# Side-chain swaps in a nanobody against GDP-mannose mannosyl hydrolase

The target was a GDP-mannose mannosyl hydrolase from Nitrososphaerota, possibly a single domain of the protein. Its modelled binding site spanned a helix and neighbouring strands and loops, with hydrophobic side chains set among charged ones.

Target sequence: MFEERRAVAAASALVEREGAVLLVKRGRMPARGKWSLPGGAVRWEEPIRNAVVREVLEETGVLIEVGQVLDVVDVFYREGGQLLYHYVVVCFAGKYLRGDLKPGSDAEDARWVQTNDLRNYDITPTAWKVITRVLGIKQ

Starting nanobody (VHH): EVQLVESGGGLVQAGGSLRLFCAASGFLYRYELMAWLRQAPGKRREWVALIYGEDLKNYADSVKDRFTISRDNAKNTVSLQMNSLKPEDTAIYFCARLTGTGPFLWGQGTQVTVSS

The predicted pose of the binder on its target:
């Protein structure tokens, strides 16, 4: 049994459709109540590209085809000076294939957000950085 | 090297039921996304049902509550139970394996015909 904390591998997807980006509203800490890209932790024996397909489907009802790696980011969350979470997140491009939005158990909400409306959402800093860089959106 | 072979299609009266089977060779990982698709005459191929692992399932609205996808890892098969069949369900049904990258793998299909 490990006594040391380890960073957790995770995956997320930037999914575009008809000028909109797929966002989920976090239902759990860290960042509960904020919007981010769909994604989550990789399971034991689960290829990371399959993990991102699963997480997007589970959280939003949307099926994607996984494309290129867009970024690899660290997500740190601290409380009272103590680090509580460290995720290493691989962010993929996701090609929309099918599915109407049906928010899953780990997300309060899921939405297609037009790029011109993104500034109206309280988006996590790490998701915002990836979205704006990839889509060429001025911060 | 995975091969997918569909079976169980046939002719059935409206309101009837059929069960389709997809036999897969070389399935090594429980984390494969499997799907059923269908193609009616003169129409594009459409998604019918998806299954990831044992419990994550998704259905097209047109078949929701009538069709059930399931997976039997011991027999290395995926099945589609089709109840309350309608003439509109007439199509060639394809089993597919969806991987995270690369092209979809699917079989040659099995014909389902639903008569009035």
């Amino acid at each position: 049994m490990f006594e040391e904390r380890r960073a957790v591998a995770a995956a997320s997807a930037l999914v575009e459709r008809e000028g909109a980006v797929l966002l989920v509203k976090r239902g759990r800490m860290p960042a509960r109540g904020k919007w981010s890209l769909p994604g989550g932790a990789v399971r034991w024996e689960e290829p990371i590209r399959n993990a991102v397909v699963r997480e997007v489907l589970e959280e939003t009802g949307v099926l994607i085809e996984v494309g290129q790696v867009l970024d690899v980011v660290d997500v740190f969350y601290r409380e009272g000076g103590q680090l509580l979470y460290h995720y290493v997140v691989v962010c993929f491009a996701g090609k929309y294939l099918r599915g109407d939005l049906k928010p899953g158990s780990d997300a309060e909400d899921a939405r297609w957000v037009q790029t011109n409306d993104l500034r109206n959402y309280d988006i996590t800093p790490t998701a915002w950085k990836v979205i704006t860089r990839v889509l060429g959106i001025k911060q | 090297e995975v091969q997918l072979v569909e079976s169980g299609g046939g002719l059935v009266q409206a309101g009837g039921s059929l069960r389709l089977f997809c036999a897969a060779s070389g399935f090594l990982y429980r984390y494969e996304l499997m799907a059923w698709l269908r193609q009616a005459p003169g129409k594009r191929r459409e998604w019918v049902a998806l299954i990831y692992g044992e419990d994550l399932k998704n259905y097209a609205d047109s078949v929701k509550d009538r069709f059930t996808i399931s997976r039997d890892n011991a027999k290395n098969t995926v099945s589609l139970q089709m109840n309350s069949l309608k003439p509109e369900d007439t199509a060639i049904y394809f089993c597919a394996r969806l991987t995270g990258t690369g092209p979809f793998l699917w079989g040659q299909g099995t014909q389902v015909t639903v008569s009035s």

All structures and binding effects here were computed, and would need experiments to confirm them. Residues were numbered sequentially along each chain, not by an antibody scheme.

In the starting model, binder Trp47, Leu50, Leu56 and Phe104 covered the target's Leu57, Leu63 and Leu97. Binder Tyr31 and Tyr52 met a more polar area around target Glu46 and Asn50. Each step was built on and compared with the baseline, the best design up to that point.

## Step 1: R30I+L50R

Given R30I+L50R, the model expected greatly diminished binding, and the starting design stayed as the baseline. Binder Arg30 had formed a salt bridge with target Glu45, and Leu50 had rested against target Leu57 and Leu63. The variant could not be placed reliably, but removing an ion pair and pushing a charge between leucines were both plausible costs.

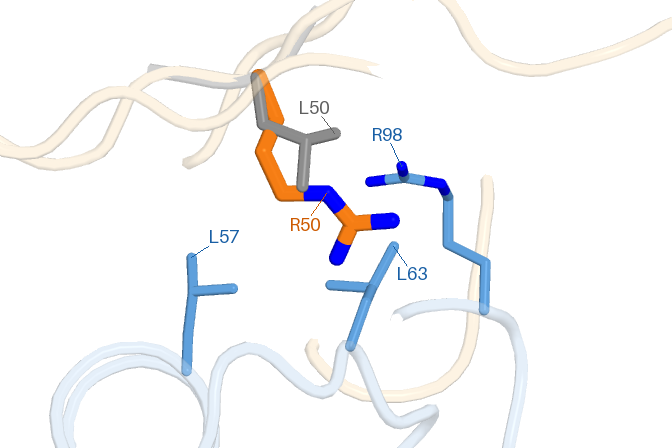
L50R laid onto the earlier pose, with the old side chain in gray, the new one in orange, and target Leu57, Leu63 and Arg98 in blue. Dashes in these pictures mark polar contacts in a single prediction; the text goes by what most predictions agree on, which may be fewer bonds.

## Step 2: Y52F+L98D

With Y52F+L98D on the binder, predicted affinity fell far below the baseline. Binder Tyr52 had hydrogen-bonded to target Glu46 and leaned on Arg54, while binder Leu98 had grazed target Leu63. No trustworthy pose emerged. Phenylalanine lacks the hydroxyl for that bond, and aspartate may have been costly to bury. Neither swap was kept.

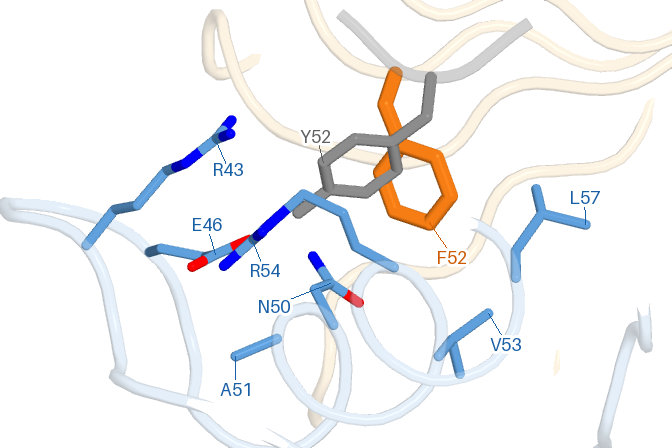
Y52F among target residues including Glu46, Asn50 and Arg54.

## Step 3: Y29R+P103Q

With Y29R+P103Q, the binder was predicted to hold the target more tightly, and this became the baseline. In CDR3, Pro103 had made no lasting contact, whereas Gln103 hydrogen-bonded to the backbone of target Val66. Binder Trp47 also gained packing against target Leu97, and binder Leu98 against target Asn50 and Val53. Position 29 had no stable contact in either form, so P103Q seemed the likelier contributor, though it was not tested alone.

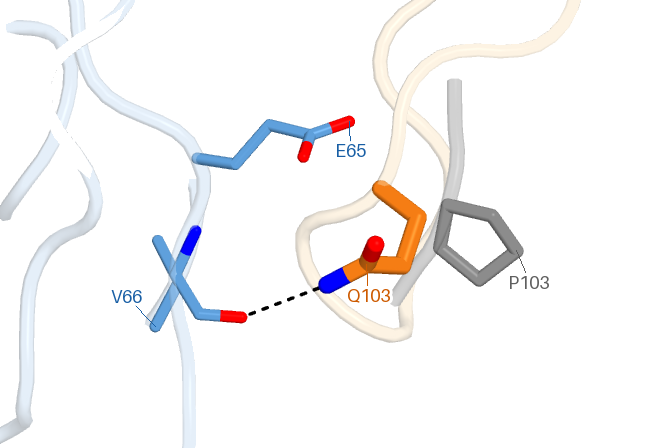
P103Q beside target Glu65 and Val66, with the old binder laid onto the new pose.

## Step 4: L98S+F104E

The L98S+F104E variant lost much of its predicted affinity and was dropped. Binder Leu98 had nestled against target Asn50 and Val53, but serine only brushed Asn50. Binder Phe104 had lain against target Glu65 and Leu97, with a backbone hydrogen bond to Glu65. Glutamate held none of this, perhaps because Glu65 repelled it. The bonds from binder Gly102 and Gln103 to target Val66 also disappeared, suggesting that CDR3 had loosened.

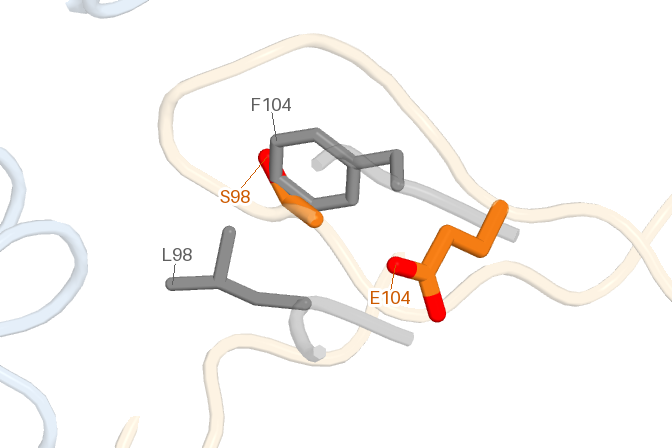
L98S+F104E, with the old binder laid onto the new pose and no target residue near enough to draw.

## Step 5: L33R+F104H

Given L33R+F104H, the model expected much weaker binding, so the baseline stood. Binder Leu33 had sat at the edge of target Val53 and Leu63, an unpromising place for a charge. Histidine at 104 offered target Leu97 a smaller, more polar ring than phenylalanine had. Both explanations remained guesses, because the variant had no dependable pose.

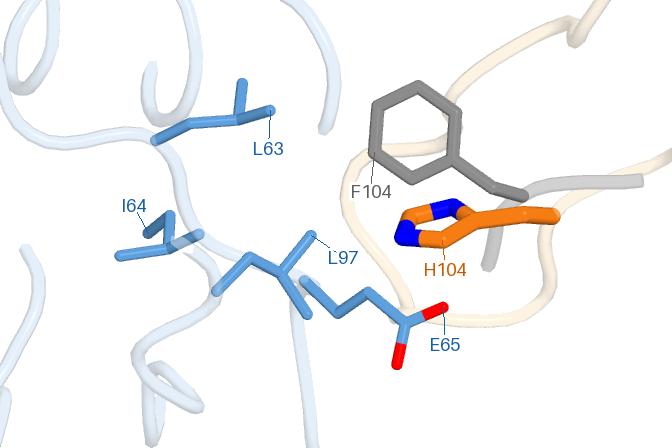
F104H laid onto the earlier pose, near target Leu63, Glu65 and Leu97.

## Step 6: G102L+F104Y

G102L+F104Y decreased computed affinity relative to the baseline and was not kept. Binder Leu102 packed against target Arg49 and Val66, but gave up glycine's backbone-to-backbone hydrogen bond with Val66. Binder Tyr104 retained target Leu97 while losing Glu65. Elsewhere, binder Gln103 lost its bond to target Val66, and Leu98 its packing on target Asn50. Added bulk probably kept the loop from lying close along the strand.

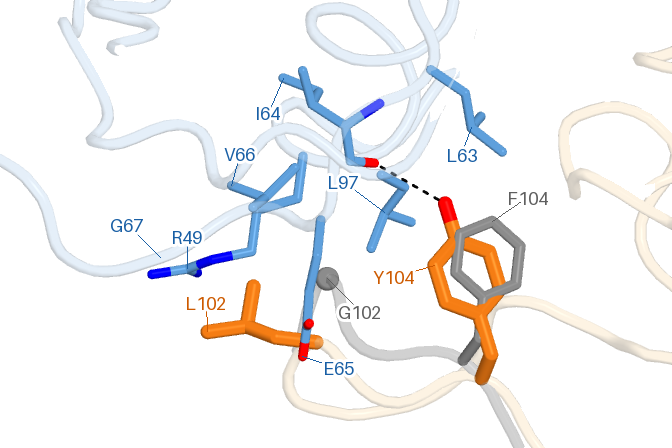
G102L+F104Y with target residues including Arg49, Glu65, Val66 and Leu97.

## Step 7: Y31S+T101L

With Y31S+T101L, the binder was expected to bind about as before, and the baseline was retained. Binder Ser31 lost the tyrosine's contact with target Arg43, but still touched Glu46 and kept the backbone hydrogen bond to Asn50. Binder residue 101 remained marginal, near target Arg49. The hydrogen bonds from binder Gln103 to target Val66 and from Phe104 to target Glu65 also lapsed, suggesting that neither was essential.

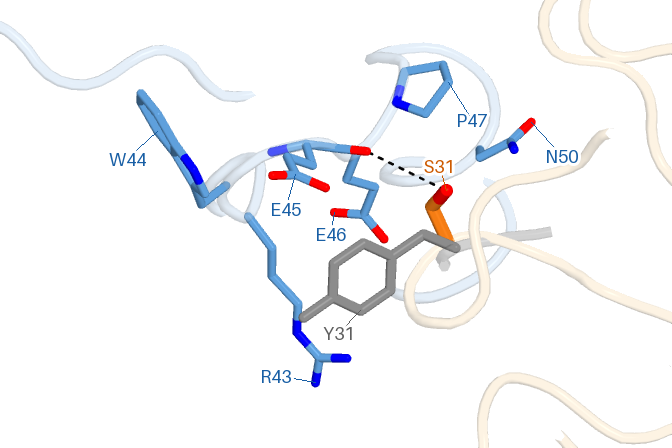
Y31S beside target residues including Arg43, Glu46 and Asn50.

## Step 8: T101S+Q103K

The T101S+Q103K variant roughly kept its predicted affinity and did not replace the baseline. Binder Ser101, like threonine, only skimmed target Arg49 and Val66. Binder Lys103 traded the bond to target Val66 for packing against Glu65. This tolerance hinted that leaving proline behind had mattered more than glutamine itself.

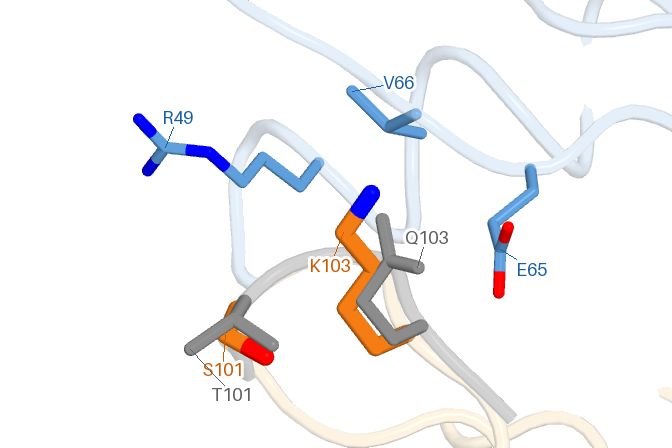
T101S+Q103K near target Arg49, Glu65 and Val66.

## Step 9: E32D+G100D

Given E32D+G100D, the model expected improved binding, and both swaps entered the baseline. Binder residue 32 made only glancing contact with target Asn50 before and after. Binder Asp100 lightly touched target Pro47 and Arg49, where glycine had brushed only Arg49, and binder Tyr31 regained packing on target Glu45. An acid near Arg49 may have helped, but no salt bridge appeared, and the contacts explained little of the gain.

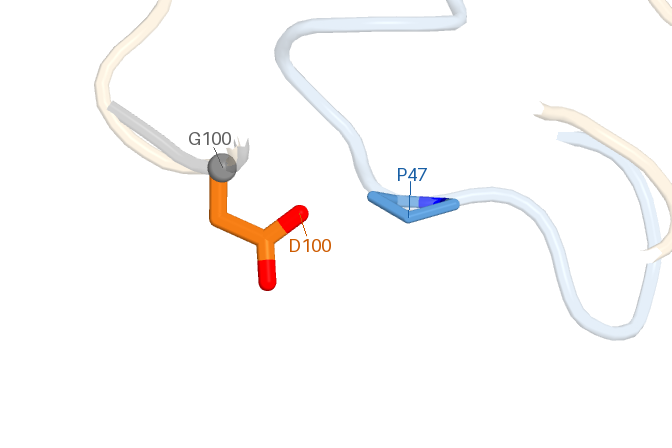
G100D next to target Pro47.

## Step 10: M34F+N58D

With M34F+N58D on the binder, computed affinity increased, and the pair was carried forward. In CDR2, Asn58 had hydrogen-bonded to target Arg98, and the similarly sized Asp58 turned this into a salt bridge. That charge pairing was the most evident explanation. Binder residue 34 had no persistent target contact either way, although an effect within the nanobody could not be excluded.

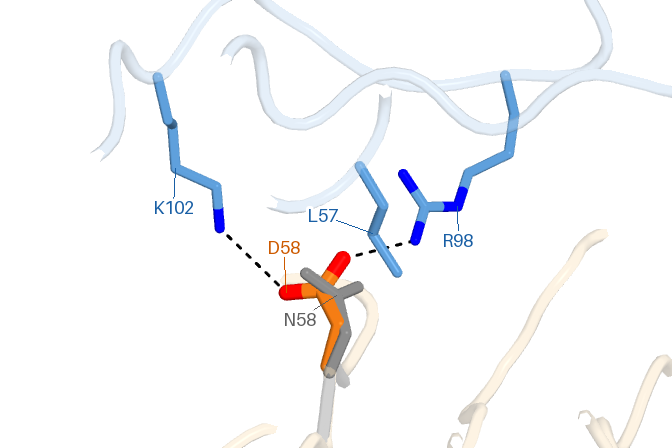
N58D with target Leu57, Arg98 and Lys102.

## Step 11: R29F+Y52W

With R29F+Y52W, the binder was predicted to bind less tightly, leaving the baseline in place. Binder Tyr52 had hydrogen-bonded to target Glu46 and the Asn50 backbone. Tryptophan instead bonded to target Glu58 and lay against Arg54 and Leu57, further along the helix. Binder Phe29 and Asp100 settled on target Pro47, but binder Tyr31 lost target Arg43, Glu45 and Glu46. The new contacts apparently did not repay those losses.

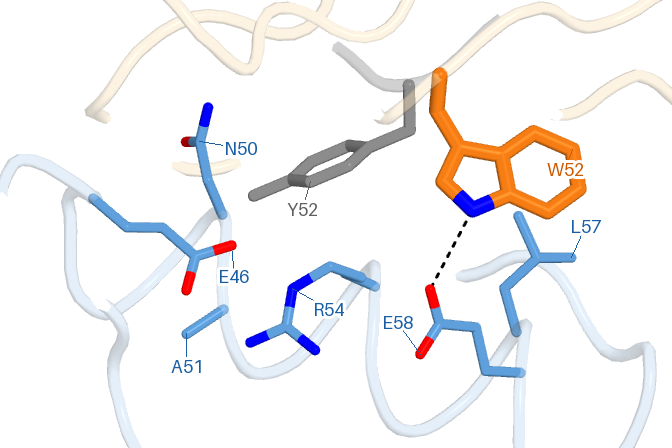
Y52W among target residues including Glu46, Arg54, Leu57 and Glu58.

## Step 12: D32Y+L33F

The D32Y+L33F variant lost predicted affinity and was set aside. Both positions had been peripheral. Binder Tyr32 now bonded to the target's Glu45 backbone and covered Glu46 and Pro47, while binder Phe33 reached target Val53, Arg54 and Leu57. However, target Asn50 lost its hydrogen bonds with binder Tyr31 and Tyr52, bonding instead to binder Thr99. The larger rings may have displaced better interactions than they added.

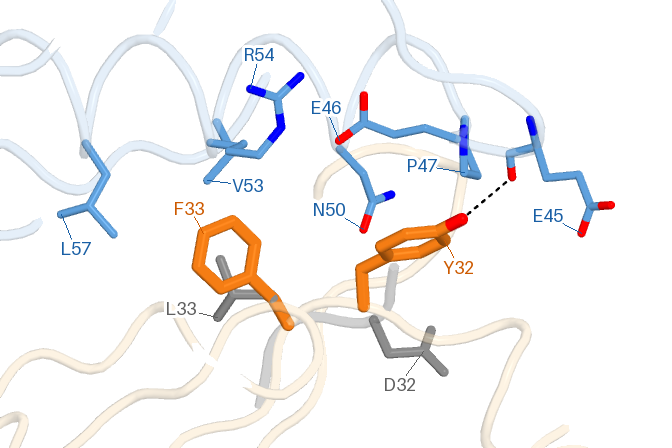
D32Y+L33F with target residues including Glu45, Pro47, Val53 and Leu57.

## Step 13: Y52R+D58G

Given Y52R+D58G, the model expected sharply diminished binding, and the baseline held. Binder Arg52 replaced the tyrosine's hydrogen bonds with a salt bridge to target Glu46, but came close to the like charges of Arg43 and Arg54. Binder Gly58 gave up the bridge to target Arg98. The pose shifted, and despite some new contacts, binder Trp47 left target Leu63 and Tyr31 lost its bond to target Asn50. Repulsion and the missing bridge could both have contributed.

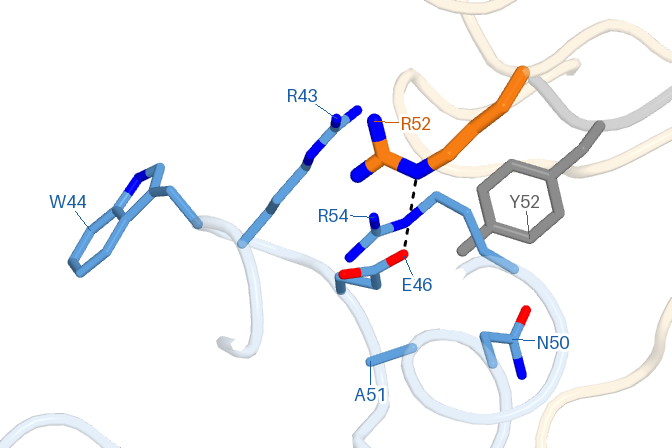
Y52R near target residues including Arg43, Glu46 and Arg54.

## Step 14: Y52D+D100P

Y52D+D100P put computed affinity far below the baseline and was discarded. Binder Asp52 lost the tyrosine's bonds and packing and sat near target Glu58, another acid. Binder Pro100 gained packing on target Pro47, and binder Glu54 paired with target Arg43, but Tyr31 again lost its bond to target Asn50. With acids and bases both nearby, position 52 seemed poorly suited to either charge.

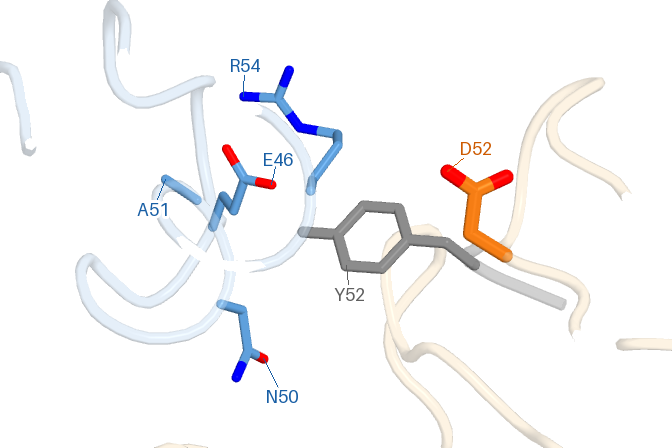
Y52D with target Glu46, Asn50, Ala51 and Arg54.

## Step 15: D100G+Q103P

With D100G+Q103P, which restored two starting residues, the binder was expected to bind less well, so the baseline remained. Binder Gly100 gained a backbone hydrogen bond to target Asn50, but Pro103 lost the bond to target Val66 and scarcely reached Glu65. Binder Gly102 lost its backbone pairing with target Val66, and Phe104 its packing on target Leu63 and Glu65. Proline, being rigid and lacking a backbone NH, plausibly disturbed its neighbours' fit along the strand.

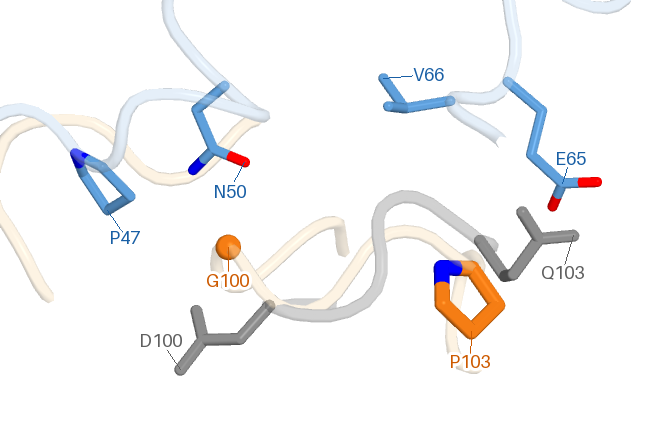
D100G+Q103P beside target Pro47, Asn50, Glu65 and Val66.

## Step 16: D58W+L98T

The D58W+L98T variant lost a great deal of predicted affinity and was not adopted. Binder Trp58 rested on target Arg98 without aspartate's complementary charge. Binder Thr98 hydrogen-bonded to target Asn50 but lacked leucine's packing on Asn50 and Val53, and binder Phe104 no longer packed against target Glu65. Losing the salt bridge, the hydrophobic cover or both probably accounted for the drop.

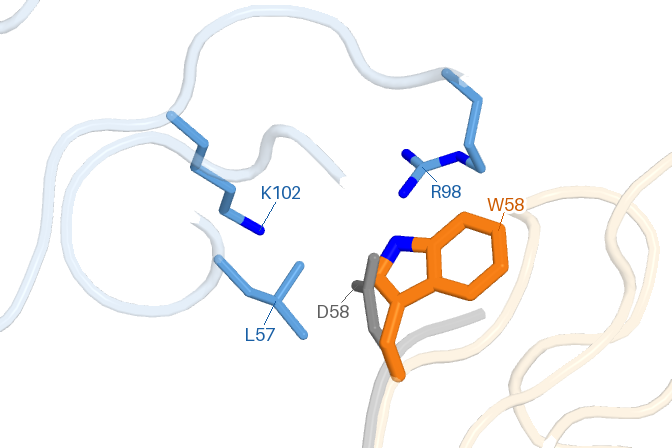
D58W with target Leu57, Arg98 and Lys102.

## The final design

The best design was the baseline set in step 10, carrying Y29R+E32D+M34F+N58D+G100D+P103Q. It was predicted to bind far better than the start, and its interface was modelled with confidence.

Final sequence: EVQLVESGGGLVQAGGSLRLFCAASGFLRRYDLFAWLRQAPGKRREWVALIYGEDLKDYADSVKDRFTISRDNAKNTVSLQMNSLKPEDTAIYFCARLTDTGQFLWGQGTQVTVSS

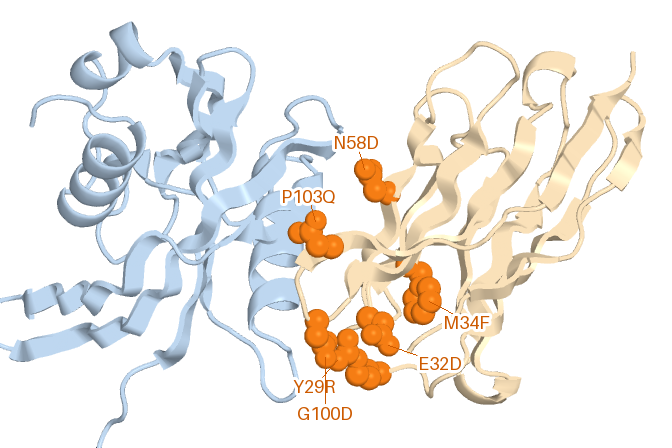
The final complex, with the target in pale blue, the binder in pale orange and the side chains that differ from the start as orange spheres.

## What the predictions favored

Because swaps came in pairs, these preferences were inferences. Along the target strand at Glu65 and Val66, the predictions favored a close-lying CDR3, with glycine at 102, glutamine or lysine rather than proline at 103, and phenylalanine at 104. They also favored hydrophobic cover from binder Trp47, Leu50, Leu56 and Leu98 over target Val53, Leu57, Leu63 and Leu97, although Trp47 and Leu56 were never varied. Every variant with a polar residue at binder position 98 fared far worse.

Among the polar contacts, the predictions favored aspartate at binder position 58, facing target Arg98, and tyrosine at 52, whose ring and hydroxyl suited target Arg54, Glu46 and Asn50. At binder position 31, the backbone bond to target Asn50 seemed to matter more than the ring, while position 101 tolerated both smaller and larger residues.

The changes to avoid were charges at binder positions 33, 50, 52, 98 and 104, removal of the acid at 58, and extra bulk at 32, 33, 52 or 102 that bought new contacts at the expense of existing hydrogen bonds.